Interviewer: The target is an SCP2 domain-containing protein from Actinomycetota: MMSVQYRVVFKKNDEAIEGPDDADVVIRIDAKNATMNPTTAFMAGKLKAEGNTRSLFEALWSGEAEKVISQLASRP

The starting binder is a nanobody: EVQLVESGGGLVQPGRSLTLSCAASGFTIRGYVMGWYRQAPGKQRELVAAIFDDGAYYADSVKGRFTISRDNAKNSIYLQMNSLRPEDTALYYCAALDLPTQYSYWGQGTQVTVSS

Folding the sequences together gives this model.
Amino acid sequence: MMSVQYRVVFKKNDEAIEGPDDADVVIRIDAKNATMNPTTAFMAGKLKAEGNTRSLFEALWSGEAEKVISQLASRP
Amino acid sequence: EVQLVESGGGLVQPGRSLTLSCAASGFTIRGYVMGWYRQAPGKQRELVAAIFDDGAYYADSVKGRFTISRDNAKNSIYLQMNSLRPEDTALYYCAALDLPTQYSYWGQGTQVTVSS
């Protein structure tokens, strides 16, 4: 089972993070873009990913990325 | 010059099938994330299917009905659309994403209309 870490970046050195530090893929997006559909953001170069490509696509296309990124951007 | 040219759209009755083709030129599709998007009037463009390496992903609305495939020798991708429904009516776009740069190339689209 592959794991994902999400990072929503509000400003330099200010990120909201969900998921393990040793995740198979780390997904990063600026908070200003966090309301975009994540697949659209990825295709536009506004969502960045480092790590396993399969894990990335599973996260993007399952709807999990949208849910987690939205929650992180809201900062509870 | 990079180009993506879609073909195979048309008017079909509900329940019928169509195959869309996308021929790429100016780059080799190996190593790109290739995908099909669609946009219906008044709606946002949505991802229908994508293919990278030996894996493919489908939107829930088309899963089990549509199949994306890739032919590296012809530098082309395809979308087999079975059991078409009126809600599949849209302009269908081929897209290529260069993974290192995340720059996307887009075709002009091919119209699919599903109507009695």
């Amino acid at each position: 089972m592959m794991s994902v870490q999400y990072r929503v970046v509000f400003k330099k050195n200010d990120e909201a993070i969900e998921g393990p530090d040793d995740a198979d893929v780390v997904i990063r997006i600026d908070a200003k873009n966090a309301t975009m559909n994540p697949t659209t953001a990825f295709m536009a170069g506004k969502l960045k990913a480092e790590g396993n490509t399969r894990s990335l696509f599973e996260a993007l296309w399952s709807g999990e990325a949208e849910k987690v990124i939205s929650q992180l951007a809201s900062r509870p | 010059e990079v180009q993506l040219v879609e073909s195979g759209g048309g008017l079909v009755q509900p329940g019928r099938s169509l195959t869309l083709s996308c021929a790429a030129s100016g780059f080799t599709i190996r190593g790109y994330v290739m995908g099909w998007y669609r946009q219906a009037p008044g709606k946002q463009r949505e991802l229908v299917a994508a293919i990278f390496d030996d894996g493919a992903y489908y939107a829930d609305s088309v899963k089990g009905r549509f199949t994306i495939s890739r032919d590296n020798a012809k530098n082309s991708i395809y979308l087999q659309m079975n059991s078409l429904r009126p809600e599949d009516t849209a302009l269908y776009y081929c897209a290529a994403l260069d993974l290192p740069t995340q720059y996307s190339y887009w075709g002009q689209g091919t119209q699919v209309t599903v109507s009695s």

How does it sit?

Designer: It covers a largely helical, hydrophobic patch. Numbered sequentially along each chain, its CDR3 residues Leu97, Leu99, Gln102 and Ser104 gather around the target's Phe42 and Met43. Val33 in CDR1 meets target Phe57, while Phe52 and Tyr57 in CDR2 cover target Thr53, Phe57 and Trp61. Framework Tyr37 and Leu47 also make contact. Every structure and effect on binding here comes from computation rather than measurement.

Interviewer: What happens with lysine in place of the binder's Leu97 and isoleucine in place of Leu99?

Designer: The pair is computed to be neutral, so the start remains the running best. Lys97 keeps leucine's contacts with target Phe42 and Met43, while position 99 trades Phe42 for Thr53 and Phe57 as the binder shifts.

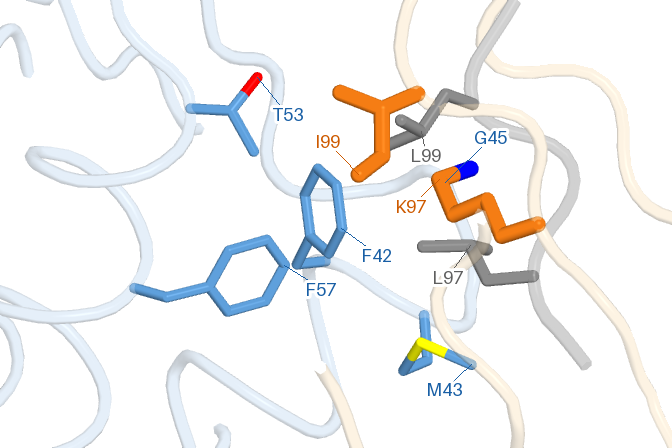
Lys97 and Ile99 near target Phe42, Met43, Thr53 and Phe57, with old side chains gray, new ones orange and target residues blue. Dashes in these pictures mark polar contacts in a single prediction; some don't hold up in repeat predictions, and the text doesn't count them.

Interviewer: And aspartate in place of Ala50, with asparagine in place of Tyr57?

Designer: That mutant is computed to be unfavorable. Tyr57 lies against target Trp61, and Ala50 grazes it. Small polar groups may suit that ring poorly, but the mutant cannot be placed reliably.

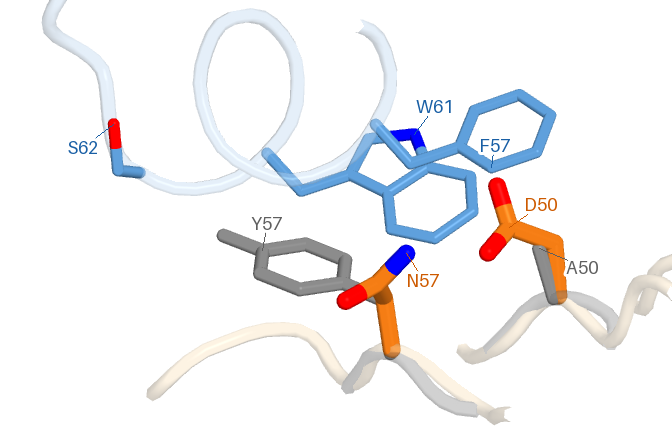
Asp50 and Asn57 laid onto the earlier pose, near target Phe57, Trp61 and Ser62.

Interviewer: What about aspartate in place of Gly31, with lysine in place of Leu97?

Designer: The computed effect is negligible, and neither is kept. Position 31 in CDR1 makes no lasting contact either way, and Lys97 again meets target Phe42 and Met43. The binder shifts, its Tyr57 reaching target Asn37 while its Tyr37 leaves Met43.

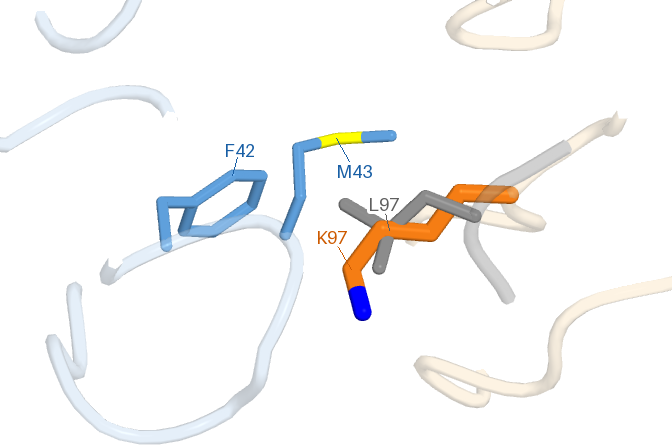
Lysine in place of Leu97, beside target Phe42 and Met43.

Interviewer: Methionine in place of Gly55?

Designer: This is computed to be favorable and becomes the running best. Glycine has no stable contact, whereas methionine reaches from CDR2 to target Arg54, Phe57 and Trp61. Binder Phe52 also gains Trp61. The flexible, nonpolar chain probably covers surface that glycine leaves bare.

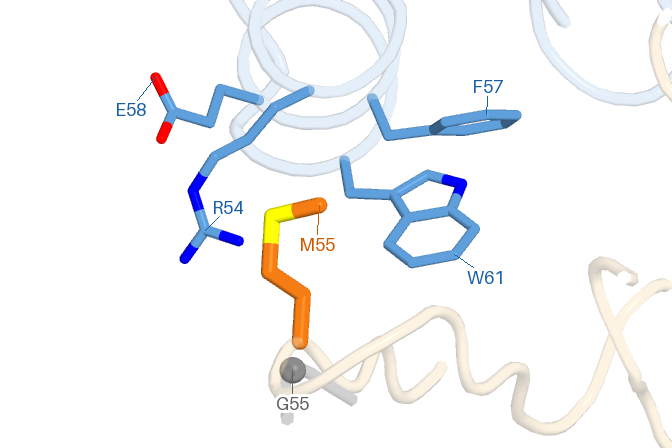
Methionine in place of Gly55 near target Arg54, Phe57, Glu58 and Trp61, with the old binder laid onto the new pose.

Interviewer: How about glutamate in place of Asp54 and lysine in place of Met55?

Designer: Together they are computed to be unfavorable. In the running best, Asp54 forms a salt bridge with target Arg54, and Met55 rests against it. Lysine might repel that arginine, but no dependable pose emerges, and either mutation could be responsible.

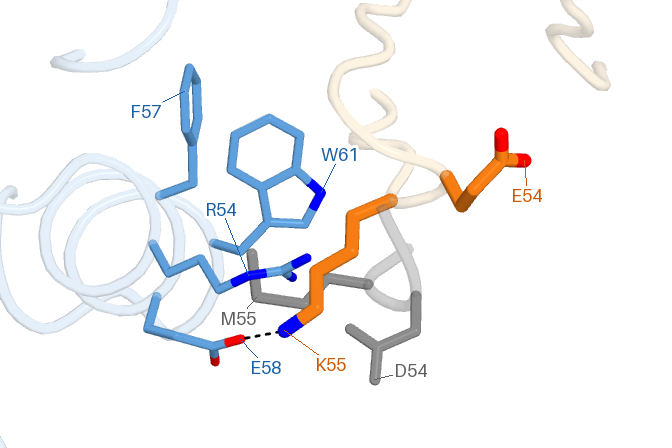
Glu54 and Lys55 with target Arg54, Phe57, Glu58 and Trp61.

Interviewer: Tyrosine in place of Phe52, and methionine in place of Gln102?

Designer: The combination is computed to be favorable, and both carry forward. Tyr52 retains target Thr53, Phe57 and Trp61. Met102 stays against target Phe42 but gives up glutamine's hydrogen bonds to the target backbone. Binder Tyr57 gains a hydrogen bond to Asn37, while binder Tyr37 and Leu97 lose Met43 and Phe42, respectively. These exchanges single out neither mutation.

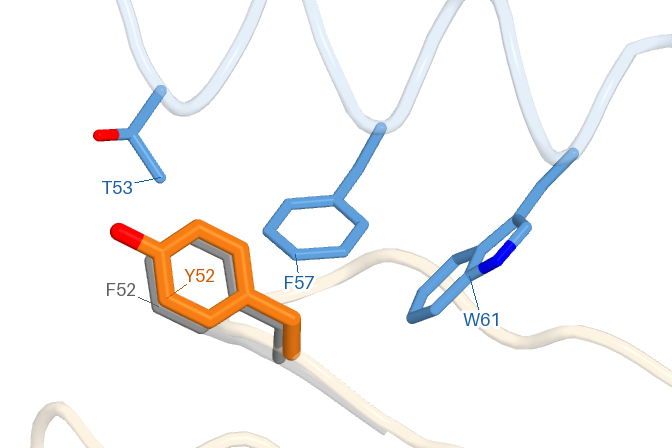
Tyrosine in place of Phe52, beside target Thr53, Phe57 and Trp61.

Interviewer: What of serine in place of Ala56, with phenylalanine in place of Tyr57?

Designer: This one is computed to be unfavorable. Position 56 only brushes target Trp61 either way. The new phenylalanine still meets Trp61 but lacks the hydroxyl for bonding to target Asn37, a plausible cause.

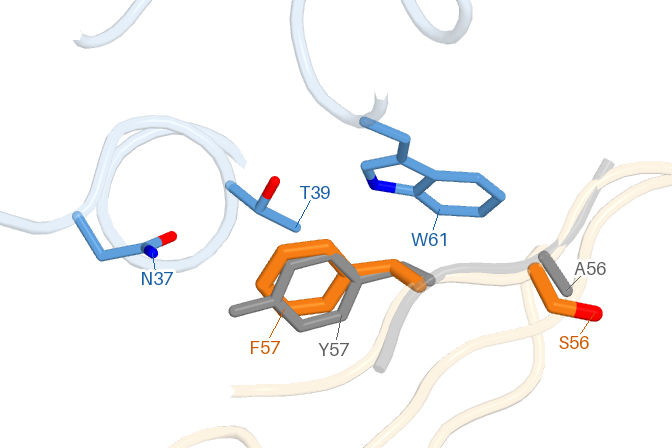
Binder Ser56 and Phe57 near target Asn37, Thr39 and Trp61.

Interviewer: And lysine in place of Leu97 by itself?

Designer: Here it is computed to be favorable, and it joins the running best. Lysine keeps the contact with target Met43 and adds a hydrogen bond to its backbone, as suits a hydrocarbon stem ending in an amine. The earlier lysine mutants lack that bond, perhaps because their other residues and poses differ.

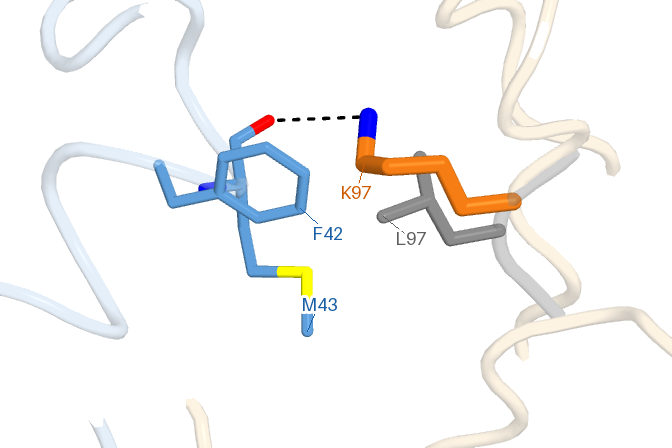
Lysine in place of Leu97, with target Phe42 and Met43.

Interviewer: Serine in place of both Arg30 and Ala56?

Designer: Predicted binding is essentially unchanged, so the running best stands. Position 30 in CDR1 has no settled contact before or after, and serine skims target Trp61 just as alanine does.

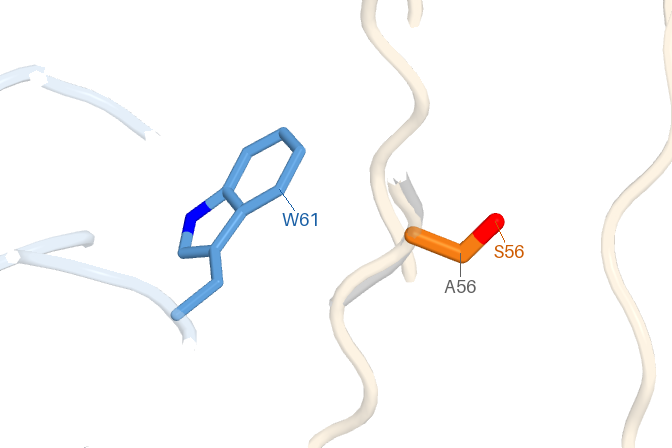
Serine in place of Ala56, near target Trp61.

Interviewer: Threonine in place of Ala56, with asparagine in place of Ser104?

Designer: Those are computed to be unfavorable together. Thr56 still only grazes target Trp61, and Asn104 brushes target Met43, where serine by now has no regular contact. Such faint contacts don't explain the loss.

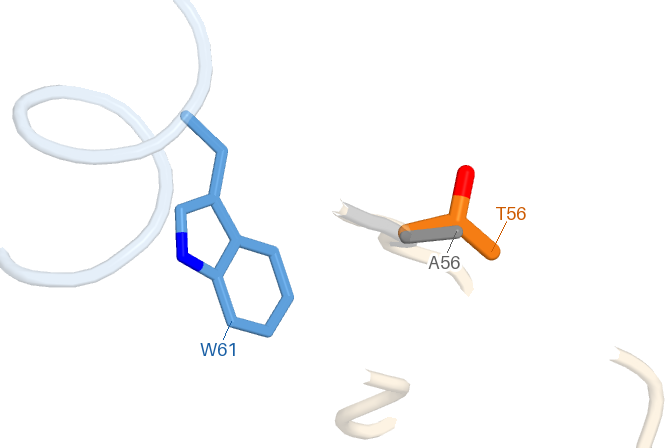
Threonine in place of Ala56, near target Trp61.

Interviewer: What comes of methionine in place of Lys97 and leucine in place of Met102?

Designer: The mutant is computed to be strongly unfavorable. Met97 lies against target Phe42 and Met43 but cannot donate lysine's hydrogen bond, which may matter. Leu102 keeps Phe42, while binder Val33, Tyr57 and Leu99 lose Met43, Thr39 and Phe42, respectively, though Val33 gains Trp61.

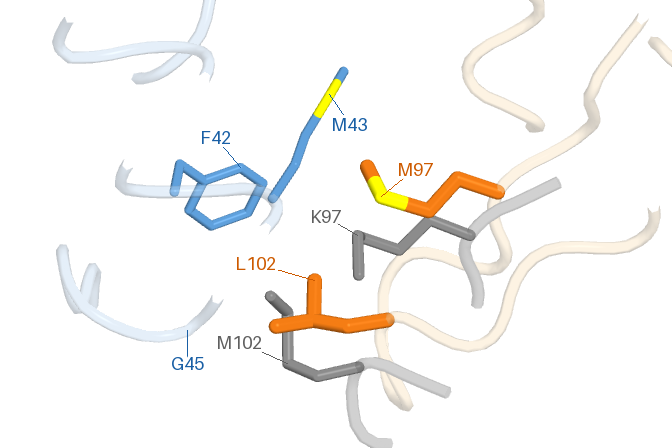
Met97 and Leu102 beside target Phe42, Met43 and Gly45.

Interviewer: Arginine in place of Tyr103?

Designer: It is computed to be unfavorable. Neither side chain at this CDR3 position engages the target consistently. Elsewhere, binder Tyr57 loses target Thr39, while binder Tyr37, Leu47 and Lys97 gain contacts. The cause is unclear, though tyrosine might support the loop's shape.

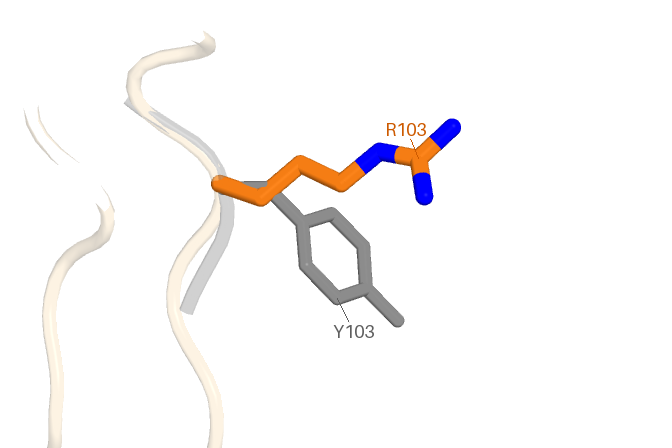
Arginine in place of Tyr103, with no target residue close enough to draw.

Interviewer: Glutamate in place of Pro100, and leucine in place of Ser104?

Designer: This pair is computed to be favorable, and both enter the running best. Position 100 holds no contact either way, but Leu104 settles against target Met43, a good nonpolar match. Binder Lys97 adds a hydrogen bond to the backbone of Phe42, and binder Val33 and Leu47 gain Trp61 and Thr39. Removing proline could also let CDR3 adjust, so the credit may be shared.

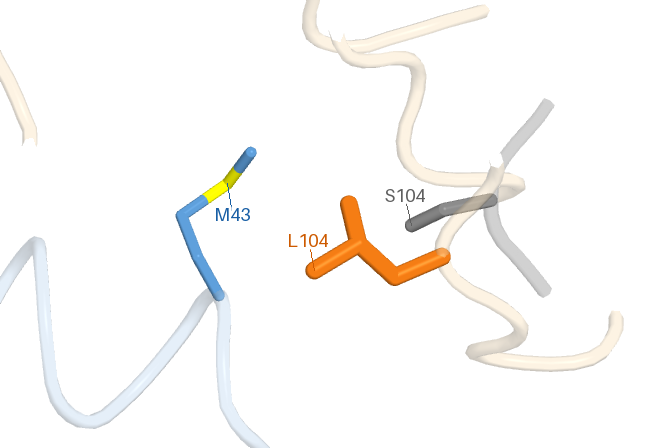
Leucine in place of Ser104, beside target Met43.

Interviewer: Valine in place of both Met55 and Lys97?

Designer: That is computed to be unfavorable by a wide margin. Val55 no longer reaches target Phe57, and Val97 loses Phe42 and the backbone hydrogen bonds, keeping only its packing against Met43. Among other rearrangements, binder Tyr57 loses its bond to Asn37. Valine may be too short at either site.

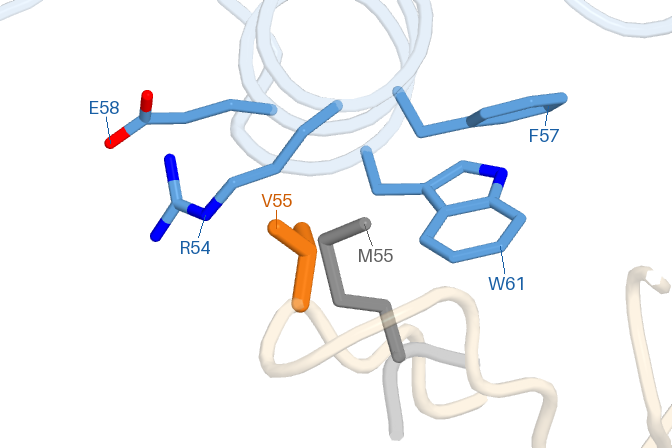
Valine in place of Met55, near target Arg54, Phe57, Glu58 and Trp61.

Interviewer: What about serine in place of Ala56 alone?

Designer: It is computed to be neutral, and alanine stays. Both make only glancing contact with target Trp61. This suggests that losing Tyr57 is what hurts the earlier serine and phenylalanine mutant.

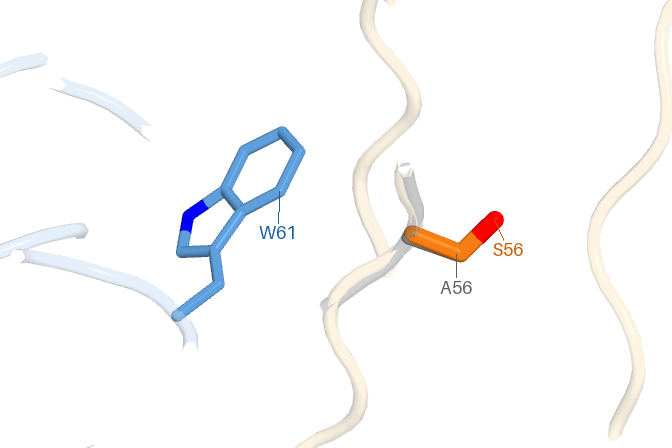
Serine in place of Ala56, alongside target Trp61.

Interviewer: And leucine in place of Met102 alone?

Designer: Little changes in predicted binding, so methionine remains. Leucine drops the contact with target Phe42, apparently at little cost. That points toward Lys97 as the important loss in the earlier methionine and leucine mutant, although the surrounding sequence differs.

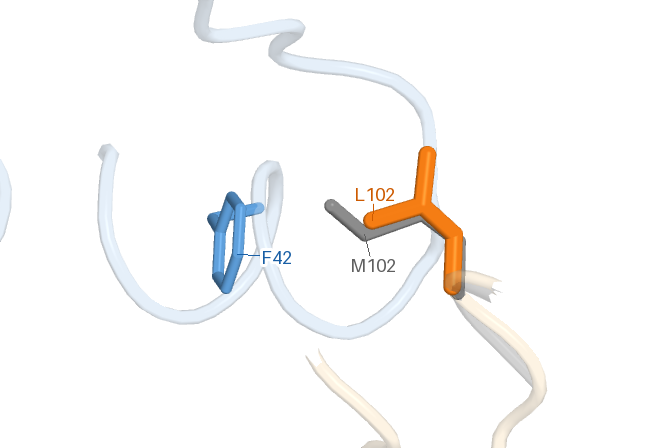
Leucine in place of Met102, with target Phe42.

Interviewer: Asparagine in place of Leu104?

Designer: The mutation is computed to be unfavorable, and leucine stays. Asparagine exchanges packing against target Met43 for a hydrogen bond to its backbone. Nonpolar contact seems worth more here, possibly because an amide must shed water to form that bond.

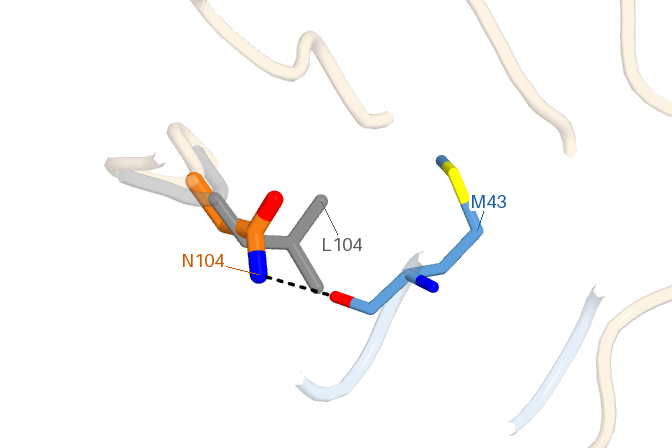
Asparagine in place of Leu104, beside target Met43.

Interviewer: Which design comes out best overall?

Designer: The one carrying Tyr52, Met55, Lys97, Glu100, Met102 and Leu104. It is computed to be far more favorable than the start, with a confidently predicted interface: EVQLVESGGGLVQPGRSLTLSCAASGFTIRGYVMGWYRQAPGKQRELVAAIYDDMAYYADSVKGRFTISRDNAKNSIYLQMNSLRPEDTALYYCAAKDLETMYLYWGQGTQVTVSS

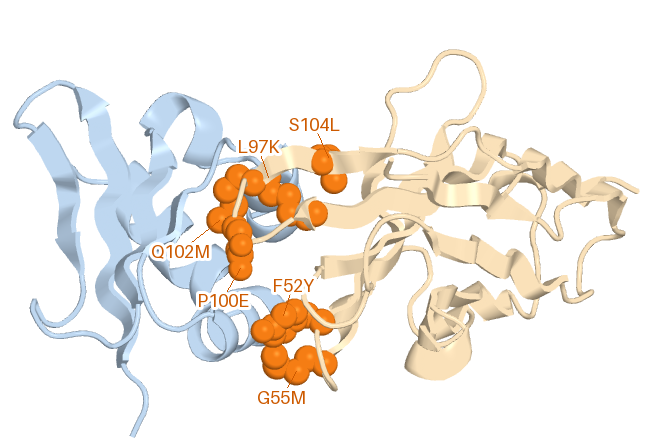
The final complex, with the target pale blue, the binder pale orange and side chains that differ from the start as orange spheres.

Interviewer: So what does this target want from a binder?

Designer: The predictions favor nonpolar cover on two patches, supported by well-placed polar bonds. Around target Phe57 and Trp61, that means a long hydrophobic side chain at binder position 55, an aromatic ring at 52, and tyrosine at 57, which also bonds to target Asn37. Binder Asp53 and Asp54 form salt bridges with target Arg54.

Around target Phe42 and Met43, they favor leucine at binder position 104 and lysine at 97, provided it can hydrogen-bond to the target backbone. Position 102 tolerates leucine, and 56 tolerates serine.

They argue against asparagine at 104 and arginine at 103. On the less certain evidence of paired mutations, they also discourage shortening or charging Met55, removing the hydroxyl of Tyr57, and replacing Lys97 with a purely nonpolar side chain.